Mutating a nanobody against adenylate kinase

The target is adenylate kinase from Rickettsia africae: MIVIFLGPPGAGKGTQGKKIAKKINLPHIAIGDIFRTIIKTSTSEAELINNYVKQGELIPNEIVNQVIKNFLLSSEYKNGYILDGYPRNLEQAKFFESFIKEKIKIIYFDVSDELLIKRILGRYSCKNCGKIYNRYFLQPKTDNVCDVCGSSTFDYRKDDNEEVIKKRIEVYKTETYPLIDYYKNSGNFYIVNGSKSEQEIEIDIQKILKIN

The starting binder is a nanobody: EVQLVESGGGVVQPGGSLRLSCAASGFNLSKNLLYWYRQAAGIERELIAYIDTKGDIYYVDSVKGRFTISRDNSENTMYLQMNSLRAEDTGLYYCAREGLAWLLLGDDSGNHQHWGQGTLVTVSS

Predicted structure:
């Protein structure tokens, strides 16, 4: 089973990807994690990718596509996976389909810009254990005490601003809009309402994937 | 190594002008989202302006019409022209950049901005 999660930052793809992957005993593959692992190596590939990252440039589709192809064709992934963050654009989608012959399901997380902004702007975490909180939606039960580890030290995203977050969302949507249009008539494309609760979204995804 | 160095700060009277510079090294300014922030004493940093990779510009209301952001790609330098300066414009001014690589790889960590060290602007009579 191959499942692709699409959606803007703050849409809940990572959270749902980990939950569903655990339930179906398949890996959750986030493209960002693959690239973070590669750039820590001493390879010529890592140097090339690091140069693009340092420049702030988009990593060329040729490099992204080849990295993903090599990663996904290993024997440990032949039984399926949940893929998050790839494909990102139409060229990547066409390349992916050139080497993946299995039937795929595409789940798009539909969330309003207004809600995405609140999710991103309000996000903070426990510095000790990494538990994620949100000043609008999910505070600790005891003020300033982490529910998981009891720490009173939190990491706030001090550079966040509503206008910056709006711009980040706009950049993402401009890049992915042709991809959504490409998939929406495929018969394997599904939309989940990402404005629902985490539990409700999980149930909706399980119905789409026909998980008992 | 990615670096941003602000300069051009100083002391100026109300109604005066200053031009701030943000010299970039280790990356191409034109390929990044670019920001100016300021921080007054005892206050968190606030966004004041940005320019994107296509040249589209945003200003916060408090500086709109008085400040002009620009960049010179041949010098790899961003500028902030500040006119009609007021006492409330006093603060440390930072430039920042945000690359597209991690943003478009779906990295929700949000830790992809790089900052300068700041240049001090003091508006006083």
């Amino acid at each position: 089973m191959i499942v692709i999660f699409l959606g803007p930052p703050g849409a809940g793809k990572g959270t749902q990807g980990k939950k569903i992957a655990k339930k179906i005993n398949l890996p959750h593959i986030a493209i960002g994690d693959i690239f973070r692992t590669i750039i820590k190596t001493s390879t010529s590939e890592a140097e090339l990718i690091n140069n693009y990252v340092k420049q702030g440039e988009l990593i060329p589709n040729e490099i992204v596509n080849q990295v993903i192809k090599n990663f996904l064709l290993s024997s440990e992934y032949k039984n399926g996976y949940i893929l998050d963050g790839y494909p990102r654009n139409l060229e990547q989608a066409k390349f992916f389909e050139s080497f993946i012959k299995e039937k795929i399901k595409i789940i798009y997380f539909d969330v309003s810009d207004e809600l995405l902004i609140k999710r991103i702007l309000g996000r903070y975490s426990c510095k000790n254990c990494g538990k994620i909180y949100n000043r609008y939606f999910l505070q600790p039960k005891t003020d300033n005490v982490c529910d998981v580890c009891g720490s009173s030290t939190f990491d706030y995203r001090k550079d966040d601003n509503e206008e910056v977050i709006k711009k980040r969302i706009e950049v993402y949507k401009t890049e992915t809009y042709p991809l959504i249009d490409y998939y929406k008539n495929s018969g394997n494309f599904y939309i989940v309402n990402g404005s629902k609760s985490e539990q409700e979204i999980e149930i909706d995804i399980q119905k789409i994937l026909k998980i008992n | 190594e990615v670096q941003l160095v602000e300069s051009g700060g100083g002391v100026v009277q109300p109604g005066g002008s200053l031009r701030l510079s943000c010299a970039a090294s280790g990356f191409n300014l034109s390929k990044n989202l670019l920001y100016w922030y300021r921080q007054a004493a005892g206050i968190e940093r606030e966004l004041i302006a940005y320019i994107d990779t296509k040249g589209d510009i945003y200003y916060v209301d408090s500086v709109k019409g008085r400040f002009t952001i620009s960049r010179d790609n041949s010098e790899n330098t961003m500028y902030l022209q500040m006119n009609s300066l007021r006492a409330e414009d006093t603060g440390l001014y930072y430039c920042a950049r945000e690359g597209l690589a991690w943003l478009l790889l779906g990295d929700d960590s949000g830790n992809h901005q790089h900052w300068g060290q700041g240049t001090l602007v003091t508006v006083s009579s």

Residues are numbered sequentially along each chain, not by an antibody scheme. The binder's CDR1 lies along the target's Lys54 to Glu57, while CDR2 meets the helix carrying Lys167. CDR3 reaches hydrophobic target residues, including Phe35, Leu58 and Val171, and pairs acidic side chains with the target's Arg36 and Arg168. All structures here are predicted, and every binding outcome is computed from them rather than measured. Each mutant is compared with the working design, the best so far.

The first mutant is L105F/N111D. In CDR3, Leu105 rests on the target's Ile31 and Phe35, while Asn111 has no lasting partner. With both mutations, predicted affinity stays about where it was. Phe105 touches the target's Gly32, Phe35 and Val53, apparently trading one nonpolar fit for another.

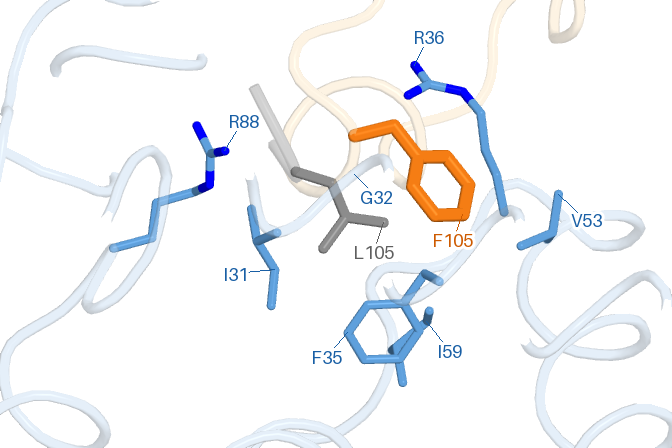
L105F near the target's Ile31, Phe35 and Val53, with the old side chain gray, the new one orange and target residues blue. Each close-up shows one of several predicted models, with close polar atoms joined by dashes; a bond that most other predictions lack is treated as absent in the text.

E98L replaces a CDR3 glutamate that forms a salt bridge with the target's Arg168. This variant is expected to keep the affinity of the working design. Leucine still lies against Arg168, and new packing by the binder's Trp102 and Leu103 may offset the lost charge pair.

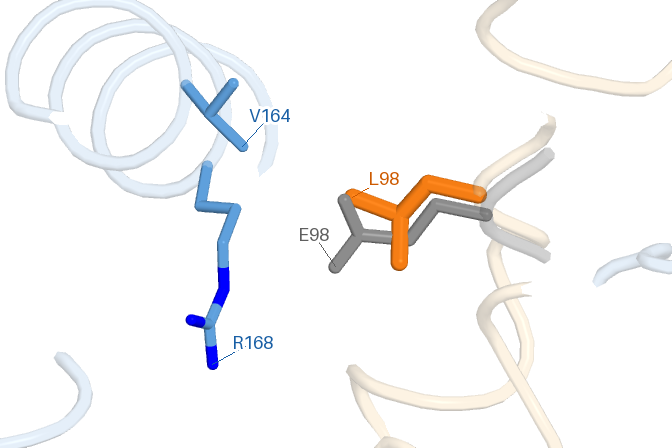
E98L beside the target's Val164 and Arg168.

L105Q puts an amide in place of the leucine on the target's Ile31 and Phe35. In this binder, it does not appreciably alter modelled binding. Glutamine meets the target's Ile59 and Arg88 instead, suggesting that the position accepts polar as well as nonpolar groups.

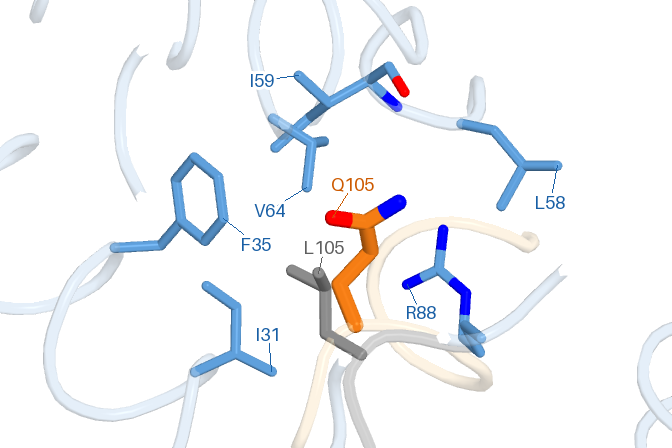
L105Q among the target's Ile31, Phe35, Ile59 and Arg88.

G26S/Q113L changes a CDR1 glycine whose backbone hydrogen-bonds to the target's Gln55, and a CDR3 glutamine lying against the target's Asp159. Computed affinity holds roughly level. Both contacts survive, probably because neither requires the original residue.

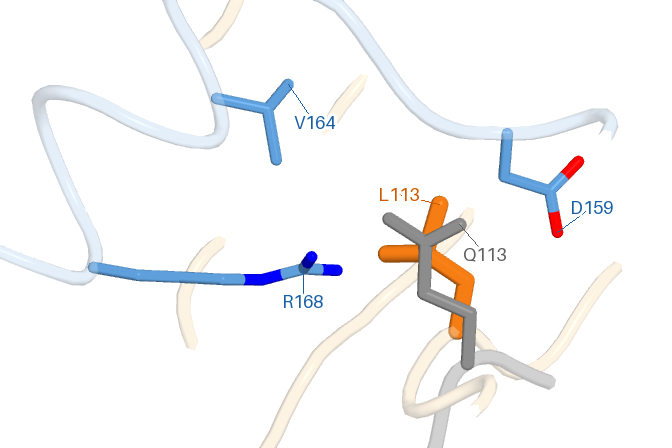
Q113L with the target's Asp159, Val164 and Arg168.

S109D adds a charge where a CDR3 serine grazes the target's Arg157. The variant is predicted to bind about as well as the working design. Aspartate also only brushes the arginine, and no salt bridge forms.

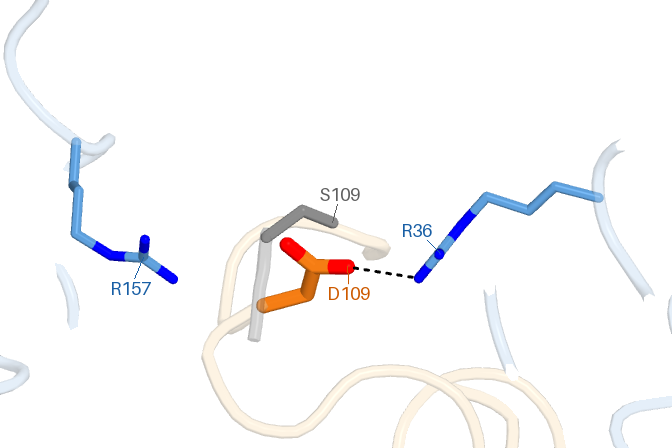
S109D near the target's Arg36 and Arg157.

W102Y shrinks a CDR3 ring that contacts the target's Phe35, Arg36, Ile39 and Val53. The mutation leaves predicted binding much the same. Tyrosine lies against the target's Arg168, while the binder's Leu104 takes up contact with Ile31 and Phe35, so the loop seems to compensate by rearranging. The starting sequence remains the working design.

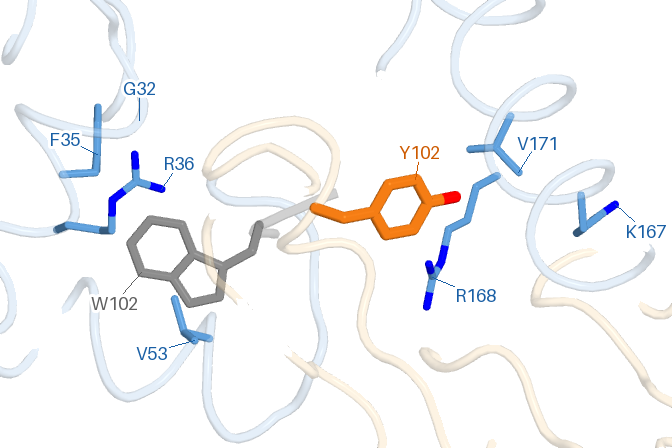
W102Y with the target's Phe35, Arg36, Val53 and Arg168.

E98A/L104H alters the glutamate paired with the target's Arg168, plus a leucine that touches the target's Leu58, Val171 and Glu175 and bonds through its backbone to Arg88. With this pair, predicted affinity falls. Ala98 makes no lasting contact, and His104 meets only the target's Leu58 and Ile59. Alanine lacks the packing that leucine preserved at 98, but either mutation could be responsible.

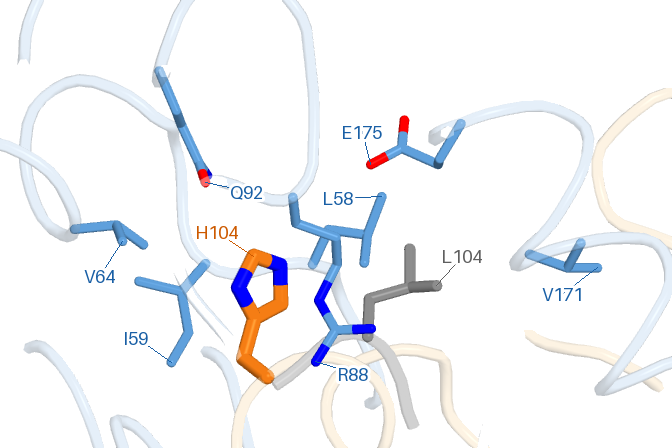
L104H among the target's Leu58, Ile59, Arg88 and Val171.

Y35V/N111D changes a CDR1 tyrosine resting on the target's Val164, along with the unengaged Asn111. The variant is predicted to gain affinity and becomes the working design. Val35 only skims Val164, Asp111 meets the target's Val53, and binder residues 102 to 104 add packing. A smaller residue at 35 may let CDR3 settle differently, although neither mutation is tested alone.

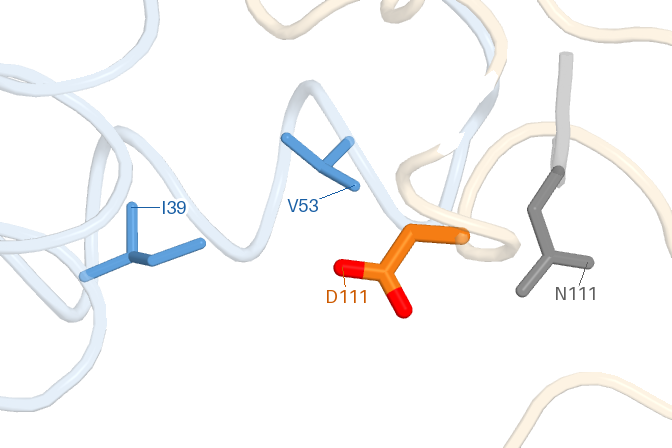
N111D near the target's Ile39 and Val53, with the old binder laid onto the new pose.

H112Q/Q113R acts on CDR3, where His112 now hydrogen-bonds to the target's Arg168 and Gln113 to the backbone of Asp159. Together the mutations reduce modelled binding. Gln112 loses the bond, while Arg113 gains a salt bridge to the target's Asp160 but sits close to Arg168. The lost bond and the repulsion plausibly outweigh the new pairing.

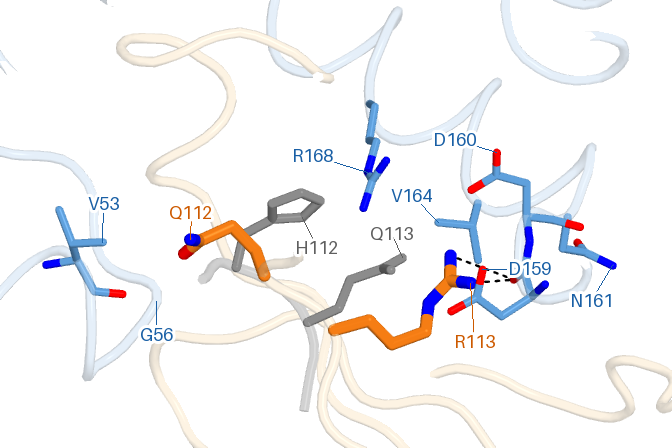
H112Q/Q113R with the target's Asp159, Asp160 and Arg168.

Y50W enlarges a CDR2 tyrosine in glancing contact with the target's Glu163 and Lys167. Predicted affinity falls sharply. Tryptophan presses against Lys167 and the binder shifts on the target, suggesting that the larger ring does not fit the previous arrangement.

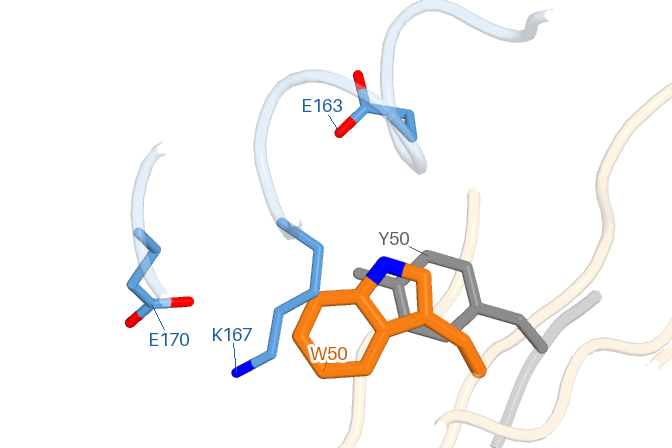
Y50W beside the target's Glu163, Lys167 and Glu170.

A101S/L103I changes two CDR3 residues. Ala101 touches the target's Val53, and Leu103 lies against the target's Leu58, Arg88 and Tyr172, with a backbone hydrogen bond to Arg88. The variant is expected to lose much affinity. Ser101 retains Val53, but Ile103 loses Tyr172 and the hydrogen bond. Branching near the backbone at 103, a hydroxyl beside a nonpolar surface at 101, or both may be the cause.

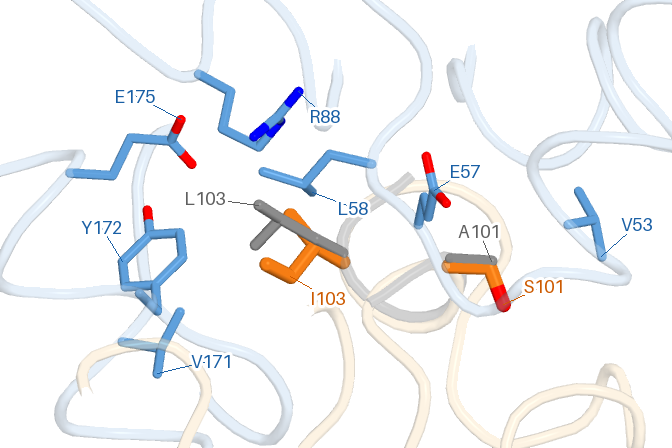
A101S/L103I among the target's Val53, Leu58, Arg88 and Tyr172.

K31H replaces a CDR1 lysine lying against the target's Glu57. It boosts predicted binding and is carried forward. Histidine keeps that contact, and the binder's Asp107 gains packing against the target's Arg168. A compact ring may suit this spot, though the local contacts do not explain the gain.

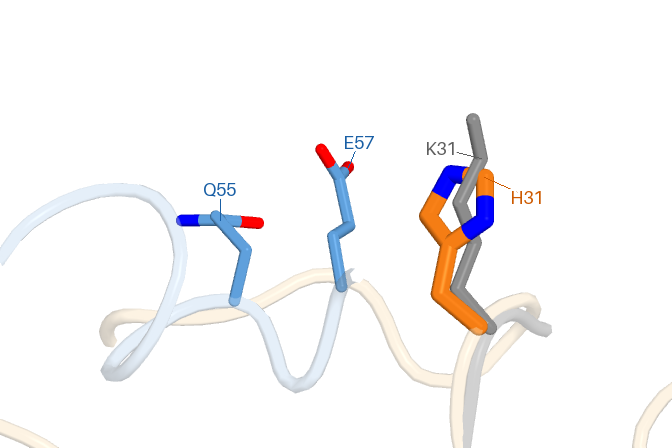
K31H beside the target's Gln55 and Glu57.

L100V shortens a CDR3 leucine that touches the target's Leu58 and shares a backbone hydrogen bond with Gly56. With valine, computed affinity drops steeply. Both contacts persist, but the binder's Leu103 leaves Leu58 and its Asp107 loses a salt bridge to the target's Arg168. The altered shape may disturb the rest of the loop.

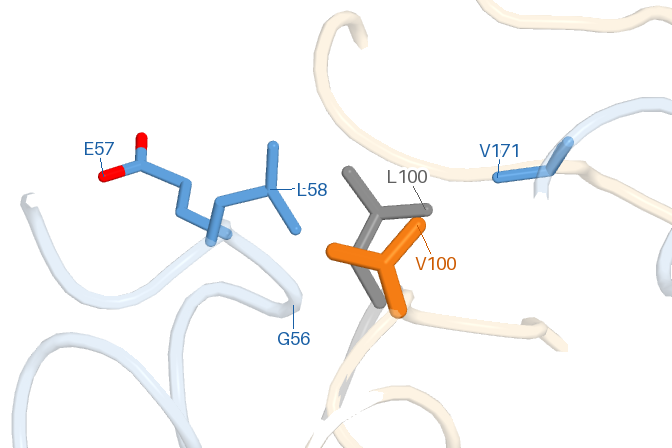
L100V with the target's Gly56, Glu57 and Leu58.

D52E lengthens the CDR2 aspartate that forms a salt bridge with the target's Lys167. The variant is predicted to lose a great deal of affinity. The bridge remains, yet the binder's Leu33 and Asp107 part from the target's Val164 and Arg168, respectively. Accommodating the extra methylene probably costs contacts elsewhere.

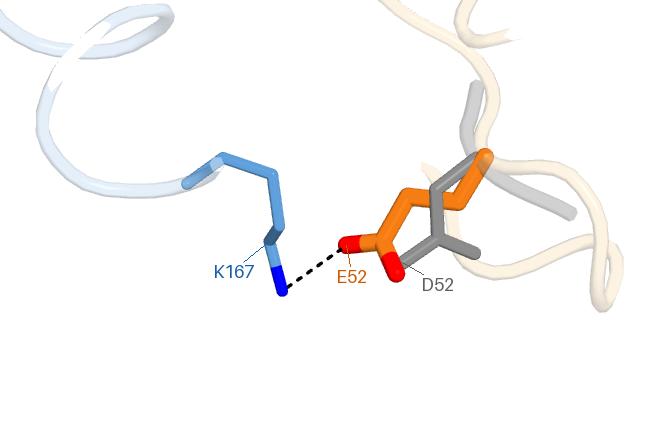
D52E beside the target's Lys167.

D111L replaces a CDR3 aspartate that now only brushes the target's Ile39 and Val53. It leaves modelled binding essentially unaltered, so Asp111 stays. Leucine settles against Val53 while the binder's Leu33 and Asp107 lose contacts, perhaps an even trade. A charge at 111 appears dispensable.

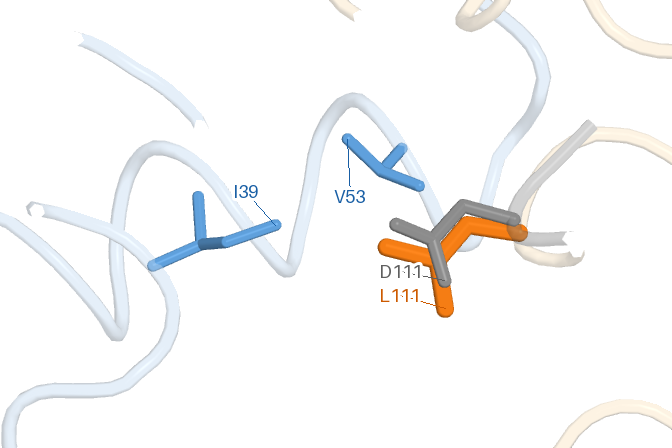
D111L near the target's Ile39 and Val53.

H31W enlarges the CDR1 histidine beside the target's Glu57. With tryptophan, predicted affinity falls. The ring reaches the target's Leu58 and Val171, the binder shifts, and its backbone hydrogen bonds to the target's Gln55 and Gly56 disappear. The indole seems to find hydrophobic partners at the expense of those bonds.

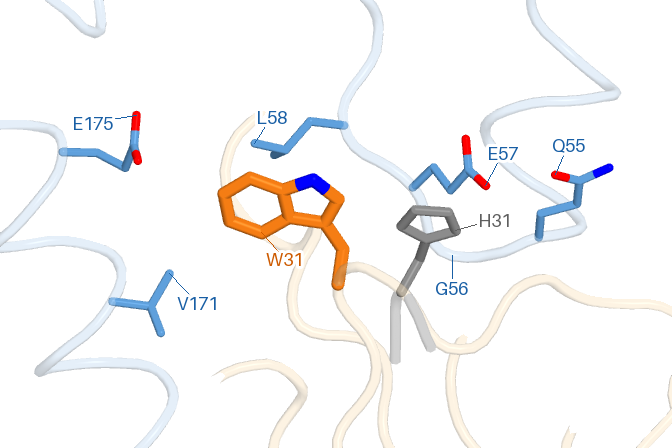
H31W among the target's Gln55, Glu57, Leu58 and Val171.

The best design carries K31H/Y35V/N111D. It is predicted to bind far better than the starting nanobody, with moderate confidence in the modelled interface.

Its sequence is: EVQLVESGGGVVQPGGSLRLSCAASGFNLSHNLLVWYRQAAGIERELIAYIDTKGDIYYVDSVKGRFTISRDNSENTMYLQMNSLRAEDTGLYYCAREGLAWLLLGDDSGDHQHWGQGTLVTVSS

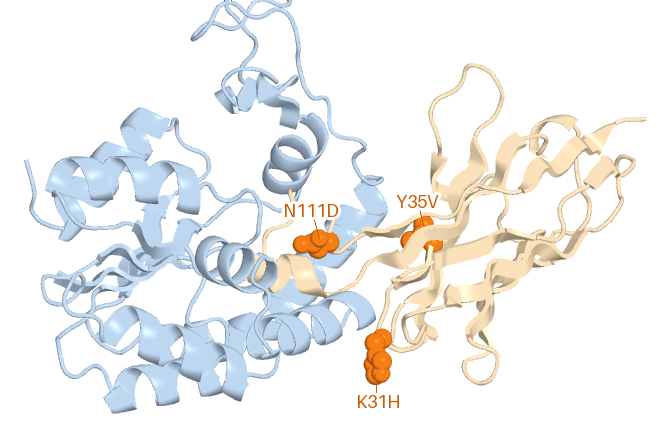
The final complex, with the target pale blue, the binder pale orange and the side chains of K31H/Y35V/N111D as orange spheres.

Against this target, the predictions favor a hydrophobic CDR3 stretch supported by well-placed polar groups. The binder's Leu100 and Leu103 cover the target's Leu58, its Trp102 meets Val171 and Tyr172, and its Leu104 and Leu105 cover Phe35. The target's Lys167 prefers a short aspartate at binder position 52, while its Arg168 is held by the binder's Glu98, Asp107 and His112. In CDR1, the predictions favor histidine at 31, preserved backbone bonds to the target's Gln55, and valine at 35 as introduced alongside Asp111.

Binder positions 105, 109 and 111 appear tolerant in the backgrounds tested. The changes to avoid are tryptophan at 31 or 50, valine at 100, glutamate at 52, and the pairs E98A/L104H, A101S/L103I and H112Q/Q113R. Several of the largest predicted losses follow chemically conservative mutations, so side-chain length and branching deserve as much care here as charge and hydrophobicity.